# Nanobody replacements against a bacterial ankyrin repeat protein

The target was a set of three ankyrin repeats from Enterobacterales.

Target sequence: MSIILNKVKAFTNTKENRIEKLLFSNDIDLVKRVLITHPDINLNFINDEGKTALFGADYLKAEALINAGININAKDKDGNTALFFSDYMTSNLLLNKGANVNHRNNFGMTAIFRADRSKASLLIKAGARVNFKSHVDNTTALQMAYIRRDEAVMTVLIEAGADIHHNWRGYSAHAKAFMTTINERQAA

Starting nanobody, numbered sequentially along the chain: EVQLVESGGGLVQTGGSLRLSCTASGSISRFDVMGWYRQVPGTQYELVAGIYGVRKTNYEDSVKGRFTISRDNAKNTLYLQMNSLKPEDTGMYYCAGFILEYMRISWGQGTQVTVSS

Here is the predicted structure of the unmutated complex.
């Protein structure tokens, strides 16, 4: 109690500091204490990127914020939600608590566009569509995985029905070649 | 946040050449996709040339063979070499970069290219 309570008291005694900034801390005990001591806190408080404290939160912090009533689908300046940036466990929590798996940011992209293998599989199980064409030159999640040379994600996306025939600047030829390699590995 | 600043625009006669530069305030290597866009008065923005990752390039059909996009990560600069310029190439040219990790696009403020008859 004493160290965490003293930190909260010291912070709130400065005129220039907003108590909501403590919600962005990685110290879960501090965040929980602030939620208890300031039940009227503005959970919609945003940083310079337009992000609430839910963005980038680990599982325990996300759970505490969600239980306090934070808007799970709040958008940052680019239209992203917390689901775009969450790790696997937090992504599962967000999806179970109502995160929109198919939300498209201002670029027409969904969370699956930047997901690693395990998160991509989780998003697909939750109903993620894999063939959205972004506003960034009609690229798909498969093409973004190709650009980043992420074969693990390419495999997950192709197995989930990603379009390998979308002939965008030669990428369809590369996707076809990669699919042949996958089929050969599976036959072995 | 990485900021992008264009330079090298100007007035040029038909058949002339210009080289546009786009300098980044941070590391240009963090961009997964970069490109040059233009807005011809009264039209939507169009992608003129794109560079995807390090090596894959693409061009709008009307500029193929005349324009060359390149990136120099050591100089933190994206280039557009524009040769055999035509009056229809006139417009405001913007450098843009997309960082997938942050789900963010950065735009420059633009540089005017005017091609006279």
């Amino acid at each position: 109690m004493s160290i965490i309570l003293n930190k909260v008291k010291a912070f709130t005694n400065t005129k220039e500091n907003r108590i909501e900034k403590l919600l962005f801390s990685n110290d879960i005990d501090l965040v929980k204490r602030v939620l208890i001591t300031h039940p009227d806190i503005n959970l919609n408080f945003i940083n310079d990127e337009g992000k609430t404290a839910l963005f980038g939160a680990d599982y325990l912090k996300a759970e505490a914020l969600i239980n306090a009533g934070i808007n799970i689908n709040a958008k940052d300046k680019d239209g992203n939600t917390a689901l775009f940036f969450s790790d696997y466990m937090t992504s599962n929590l967000l999806l179970n608590k109502g995160a929109n798996v198919n939300h498209r940011n201002n670029f027409g992209m969904t969370a699956i566009f930047r997901a690693d293998r395990s998160k991509a599989s989780l998003l697909i199980k939750a109903g993620a569509r894999v063939n959205f064409k972004s506003h960034v030159d009609n690229t798909t999640a498969l093409q973004m995985a190709y650009i980043r040379r992420d074969e693990a994600v390419m495999t997950v996306l192709i197995e989930a029905g990603a379009d390998i025939h979308h002939n965008w600047r030669g990428y369809s030829a590369h996707a076809k070649a990669f699919m042949t390699t996958i089929n050969e590995r599976q036959a072995a | 946040e990485v900021q992008l600043v264009e330079s090298g625009g100007g007035l040029v006669q038909t058949g002339g050449s210009l080289r546009l530069s786009c300098t980044a305030s941070g590391s240009i290597s963090r961009f997964d996709v970069m490109g040059w866009y233009r807005q011809v008065p009264g039209t939507q923005y169009e992608l003129v040339a794109g560079i995807y990752g390090v090596r894959k390039t693409n061009y709008e059909d009307s500029v193929k063979g005349r324009f060359t996009i390149s990136r120099d990560n050591a100089k933190n600069t994206l280039y557009l070499q524009m040769n055999s310029l035509k009056p229809e190439d006139t417009g405001m040219y913007y450098c843009a970069g997309f960082i997938l990790e942050y789900m963010r696009i950065s735009w420059g403020q633009g540089t005017q290219v005017t091609v006279s008859s």

All structures and outcomes here are computed predictions, untested by experiment.

## Y52N, G53R and R55L

In the binder's CDR2, Y52 hydrogen-bonded to target D137 and lay against I147 and W168. G53 grazed target I147, while R55 had no lasting partner. With all three replaced, predicted binding was greatly reduced, and the mutant could not be placed reliably. Losing the tyrosine ring may have contributed, but the replacements were not separated.

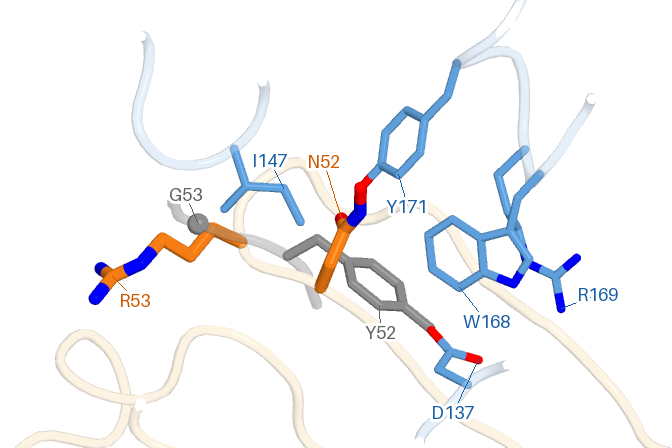
Y52N and G53R near target D137, I147 and W168, with old side chains gray, new ones orange and target residues blue. In every panel, a dashed line is a polar contact in that particular model; only those that persist from model to model count as bonds in the text.

## N58G, L100E and E101Y

Binder N58 rested on target R169. In CDR3, L100 sat among target F113, R114, M144 and R148, and the E101 backbone hydrogen-bonded to R114. This combination was predicted to be very harmful and gave no trustworthy pose. A charge in the leucine's partly nonpolar site was one possible cause.

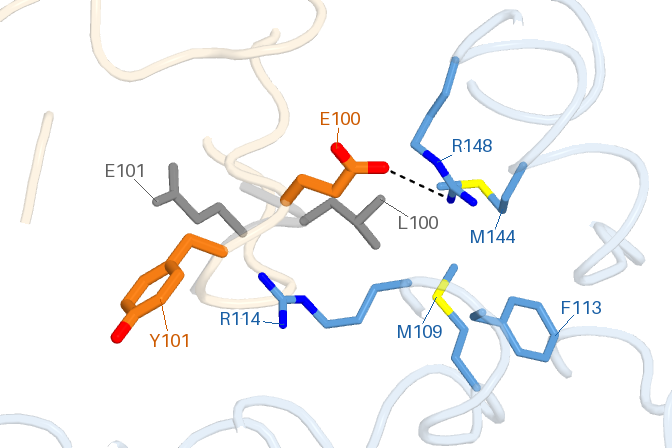
L100E and E101Y beside target F113, R114, M144 and R148.

## M103E

Binder M103 nestled among target N80, F84, F85, M109, F113 and R114, with a backbone hydrogen bond to N80. Glutamate here sharply reduced predicted binding, leaving the pose uncertain. This largely hydrophobic pocket probably could not repay the cost of stripping water from a carboxylate.

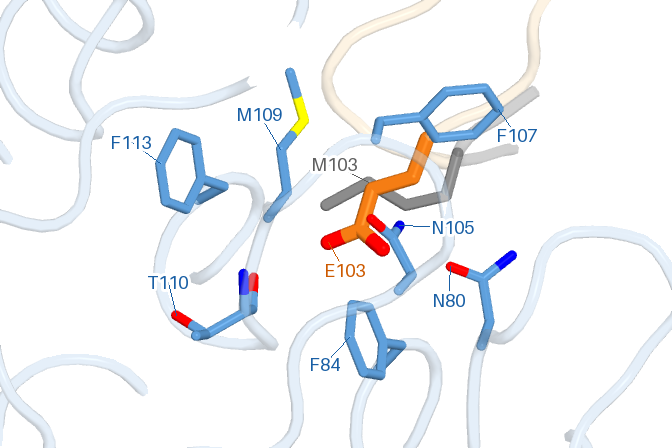
M103E laid onto the earlier pose, near target N80, F84, M109 and F113.

## G53L

Binder G53 only brushed target I147. Leucine left predicted binding essentially unchanged, so it was not adopted. It too made only glancing contact, although binder V54 now leaned on I147. The position apparently had room for a side chain but offered it little.

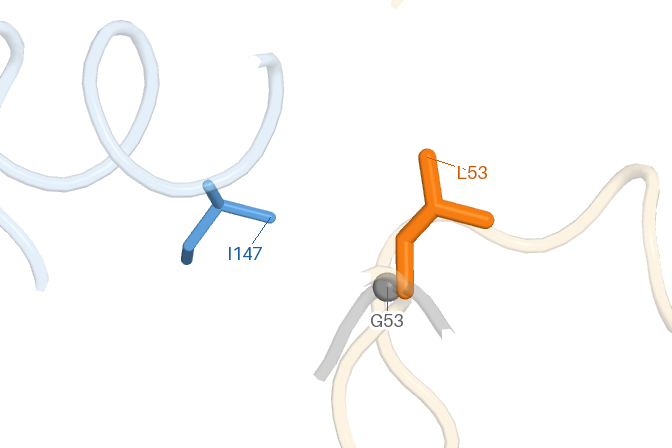
G53L next to target I147.

## E101T

Binder E101 held target R114 through its backbone. Threonine was predicted to be harmless but brought no advantage, and the baseline stood. The hydrogen bond survived, as expected for a main-chain interaction, and binder V33 gained contact with target M144.

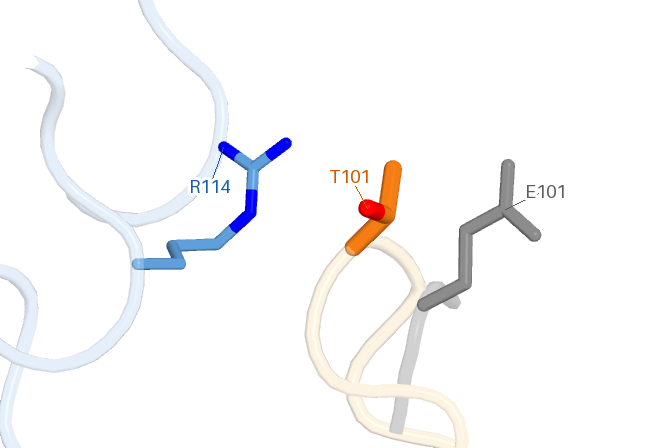
E101T next to target R114.

## Y52L, F98V and L100W

Binder F98 lay against target F107, M109 and M144, L100 adjoined it near F113 and R148, and Y52 bonded to D137. Replacing all three caused a large reduction in predicted binding, with no dependable pose. Removing aromatic rings or crowding position 100 could each have been responsible.

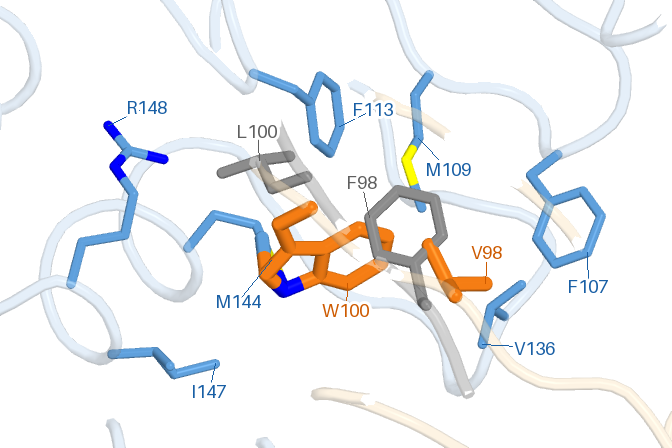
F98V and L100W among target F107, M109, F113 and M144.

## G53W, M103S and I105Y

Binder G53 skimmed target I147, M103 occupied the pocket by F84 and F85, and I105 touched F107. This mutant was predicted to be severely harmful, and its placement was unresolved. Serine probably left the pocket underfilled, though the bulky new aromatics might also have interfered.

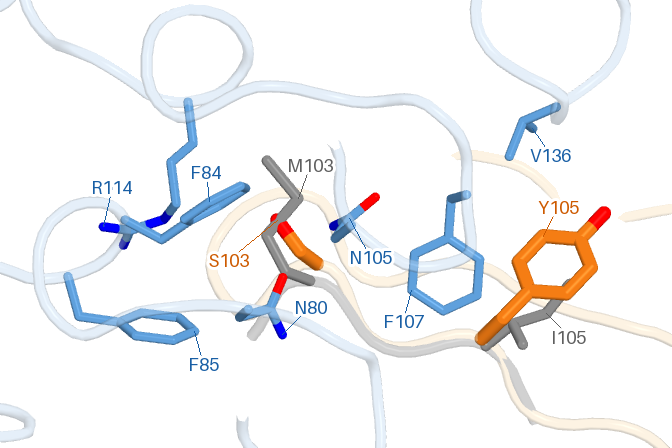
M103S and I105Y laid onto the earlier pose, near target F84, F85 and F107.

## I105M

Binder I105 rested against target F107. Methionine improved predicted binding, and this mutant became the baseline. The partner was still F107, so the contacts alone did not explain the gain. A flexible, unbranched chain may have fitted the ring better.

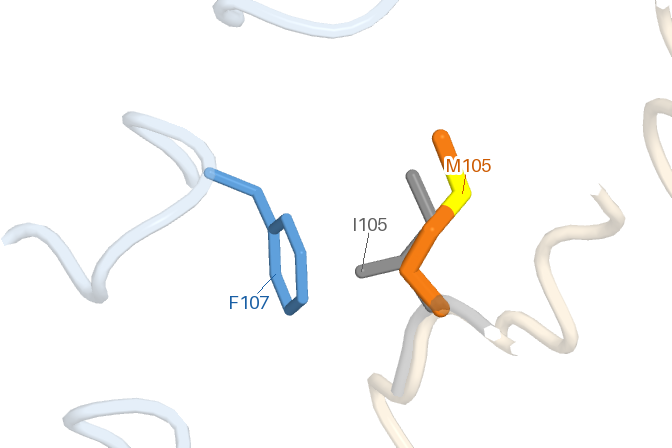
I105M against target F107.

## D32W, V33I and Y52K

In CDR1, binder D32 formed a salt bridge with target R148 and V33 touched V136. Y52 engaged target D137, I147 and W168. Together, the replacements reduced predicted binding. W32 spread over target M144, I147 and R148, while I33 made only faint contacts. K52 paired with target D137 and reached Y171 but lost W168, and binder L47 left D137. The new contacts apparently did not make up for those surrendered.

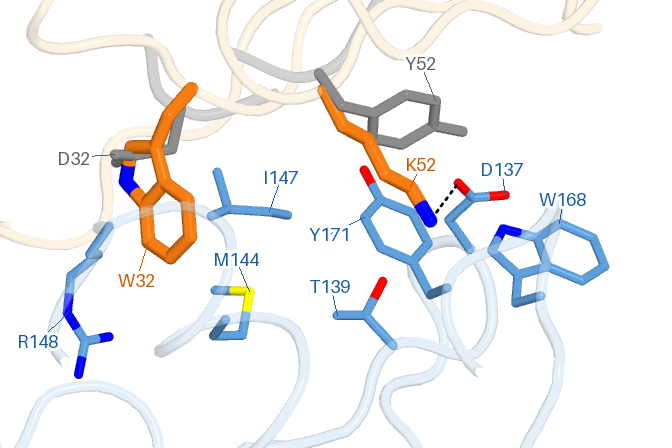
D32W and Y52K near target D137, I147, R148 and W168.

## D32M

Methionine replaced binder D32, the salt-bridge partner of target R148. Predicted binding was about the same, and the baseline was retained. M32 lay along target I147 and R148, while binder L100 gained a backbone bond to R114 but lost F113 and M144. Gains and losses seemed to cancel.

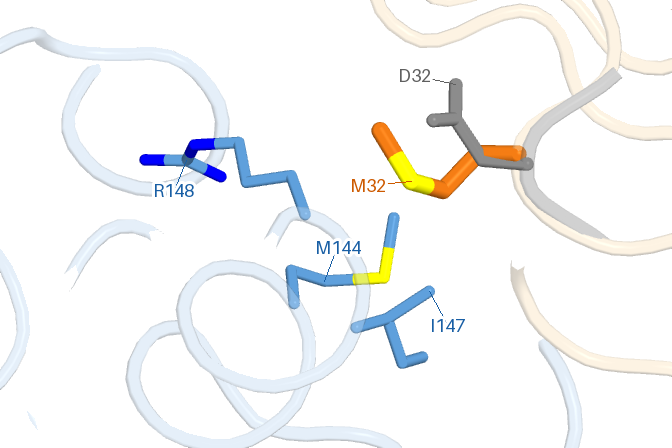
D32M beside target I147 and R148.

## Y59A, L100T and E101D

Binder Y59 grazed target R169, L100 contacted F113, R114, M144 and R148, and E101 made its backbone bond to R114. The set was predicted to be helpful, and all three were carried forward. A59 had no stable contact, and T100 kept only the two arginines. D101 preserved the backbone bond and added a salt bridge to target R148, against which binder D32 now also packed. Better charge pairing may have outweighed the lost nonpolar contacts, though no replacement could be credited alone.

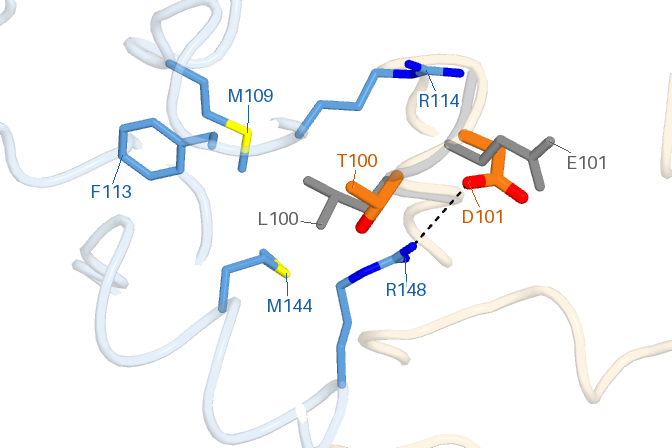
L100T and E101D near target F113, R114 and R148.

## D32M alongside T100 and D101

Binder D32 now shared target R148 with D101. On this baseline, methionine reduced predicted binding. M32 touched target I147, while binder T100 and D101 both lost their hold on R148. Aspartate at 32 appeared to support a network that had been absent when methionine was tolerated.

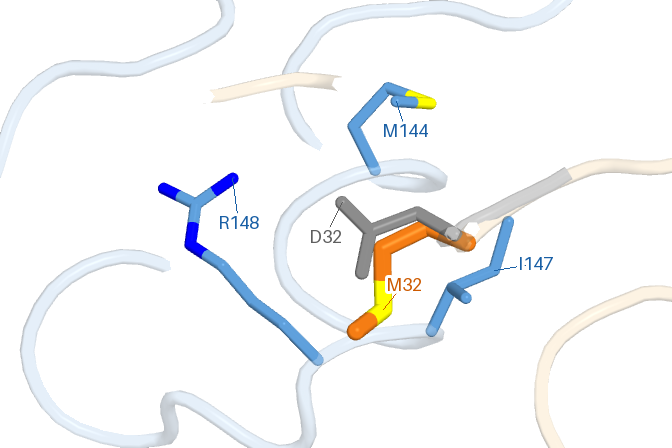
D32M near target M144, I147 and R148.

## D32F

Phenylalanine took the place of binder D32 and its ionic contact with target R148. This was predicted to be harmful. The pose shifted as F32 settled on target T139, M144 and I147, and binder V33, F98 and T100 lost V136, M144 and R148, respectively. The ring seemed to gain its surface at the expense of neighboring contacts.

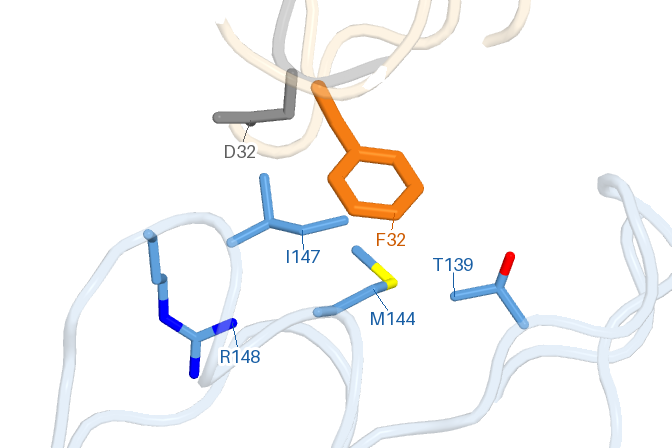
D32F among target T139, M144, I147 and R148.

## R55K, D101S and Y102W

Binder R55 sat near the similarly charged target R149, D101 bridged to R148, and Y102 brushed N80 and F85. Predicted binding was reduced in this mutant. K55 had no consistent partner, and W102 remained peripheral. S101 kept the backbone bond to target R114 but lacked the salt bridge, the likeliest source of the loss, although this was not isolated.

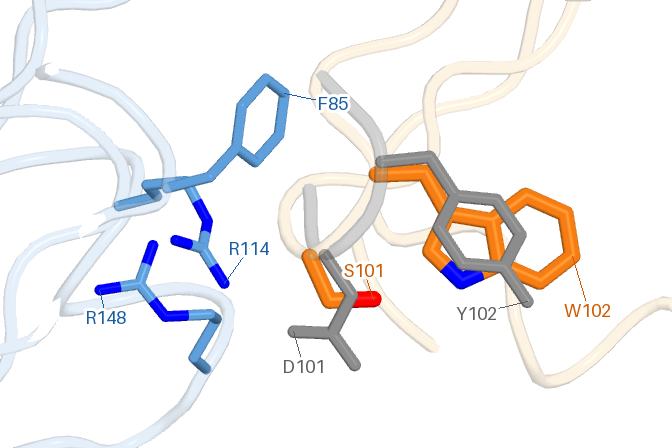
D101S and Y102W near target F85, R114 and R148.

## N58A

In the current baseline, binder N58 no longer touched the target consistently. Alanine was predicted to be helpful and was kept. A58 packed against target R169, suggesting that a small nonpolar group let this edge settle closer. The gain came despite binder E60 approaching the similarly charged target D137.

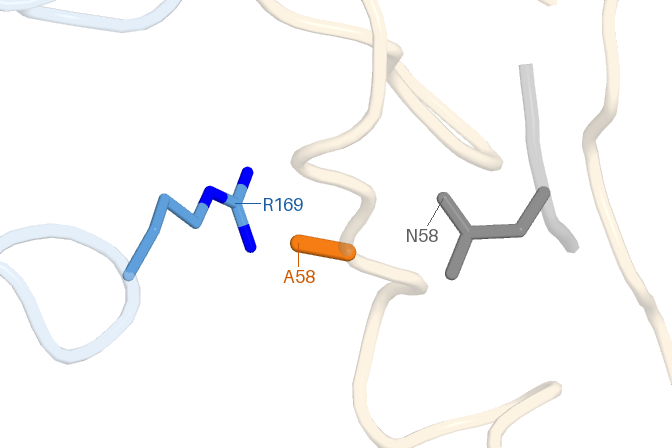
N58A beside target R169, with the old binder laid onto the new pose.

## G53S

Binder G53 still made only light contact with target I147. With serine, predicted binding was greatly reduced. S53 hydrogen-bonded to the I147 backbone, while binder Y52 lost its packing on target D137. Size alone was an unlikely cause, since leucine had been tolerated earlier. The new bond may have pulled the loop out of position, but the contacts hardly explained so large a loss.

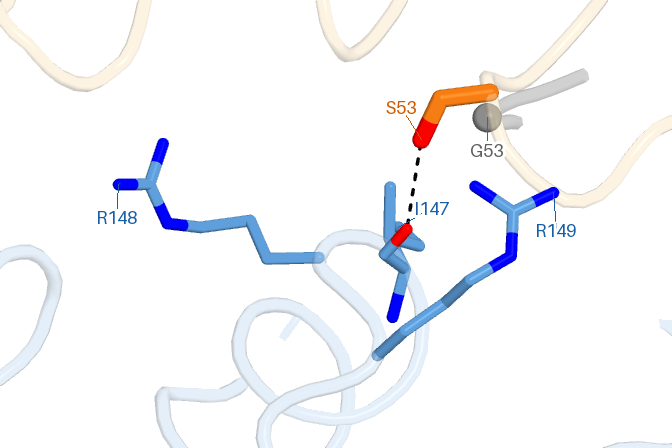
G53S near target I147, R148 and R149.

## D32M alongside A58

Binder D32, still paired with target R148, was replaced by methionine on the A58 baseline. Predicted binding was again reduced. M32 touched target I147 and R148, but binder T100 and D101 lost their R148 contacts, reinforcing the inference that these positions worked together.

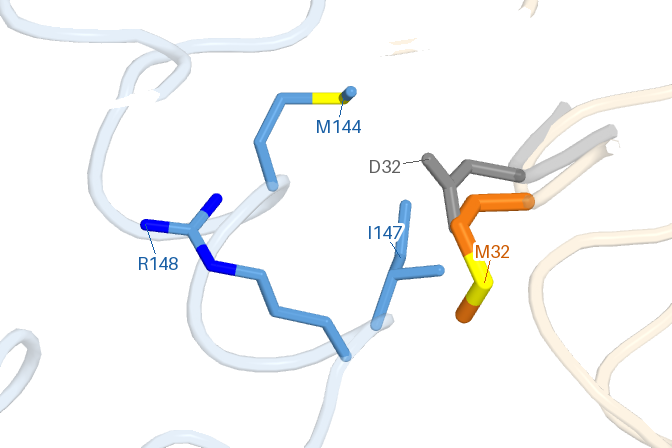
D32M by target I147 and R148.

## Y102A

Binder Y102 skirted target N80 and F85. Alanine proved harmless in the prediction but offered no gain and was not retained. The same faint contacts remained, suggesting that the ring contributed little.

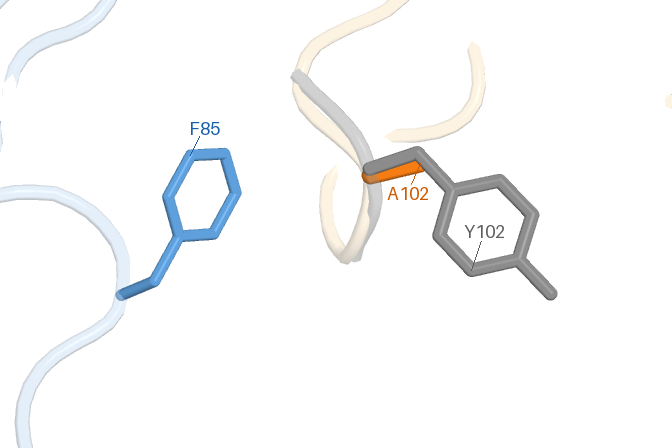
Y102A near target F85.

## The resulting design and the target's preferences

The best design carried N58A, Y59A, L100T, E101D and I105M. Its predicted binding was greatly improved over the start, with a confidently modelled interface.

Final sequence: EVQLVESGGGLVQTGGSLRLSCTASGSISRFDVMGWYRQVPGTQYELVAGIYGVRKTAAEDSVKGRFTISRDNAKNTLYLQMNSLKPEDTGMYYCAGFITDYMRMSWGQGTQVTVSS

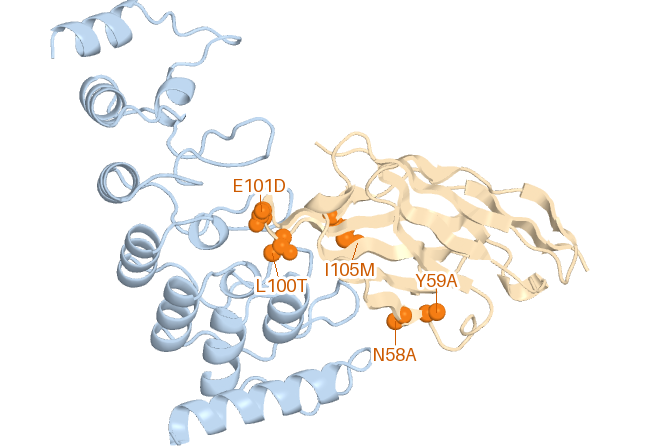
The final complex, with the target pale blue, the binder pale orange and side chains differing from the start as orange spheres.

The predictions favored a hydrophobic CDR3 core: binder M103 against target F84, F85 and M109, F98 against F107, M109, V136 and M144, and flexible M105 on F107. Beside this core, they favored aspartates at binder 32 and 101 flanking target R148, with T100 between the loops' charged contacts. Binder R104 supplied further salt bridges to target E49 and D78.

In CDR2, the favored design kept aromatic Y52 against target D137, I147 and W168, although that residue was never replaced alone. Small A58 suited target R169, which also paired with binder E60. The ring at binder 102 appeared dispensable.

The predictions argued against an acidic side chain at binder 103, serine at 53, and hydrophobic replacements at 32 once the R148 network had formed. Extra contacts were not favored when they came at the cost of established ones.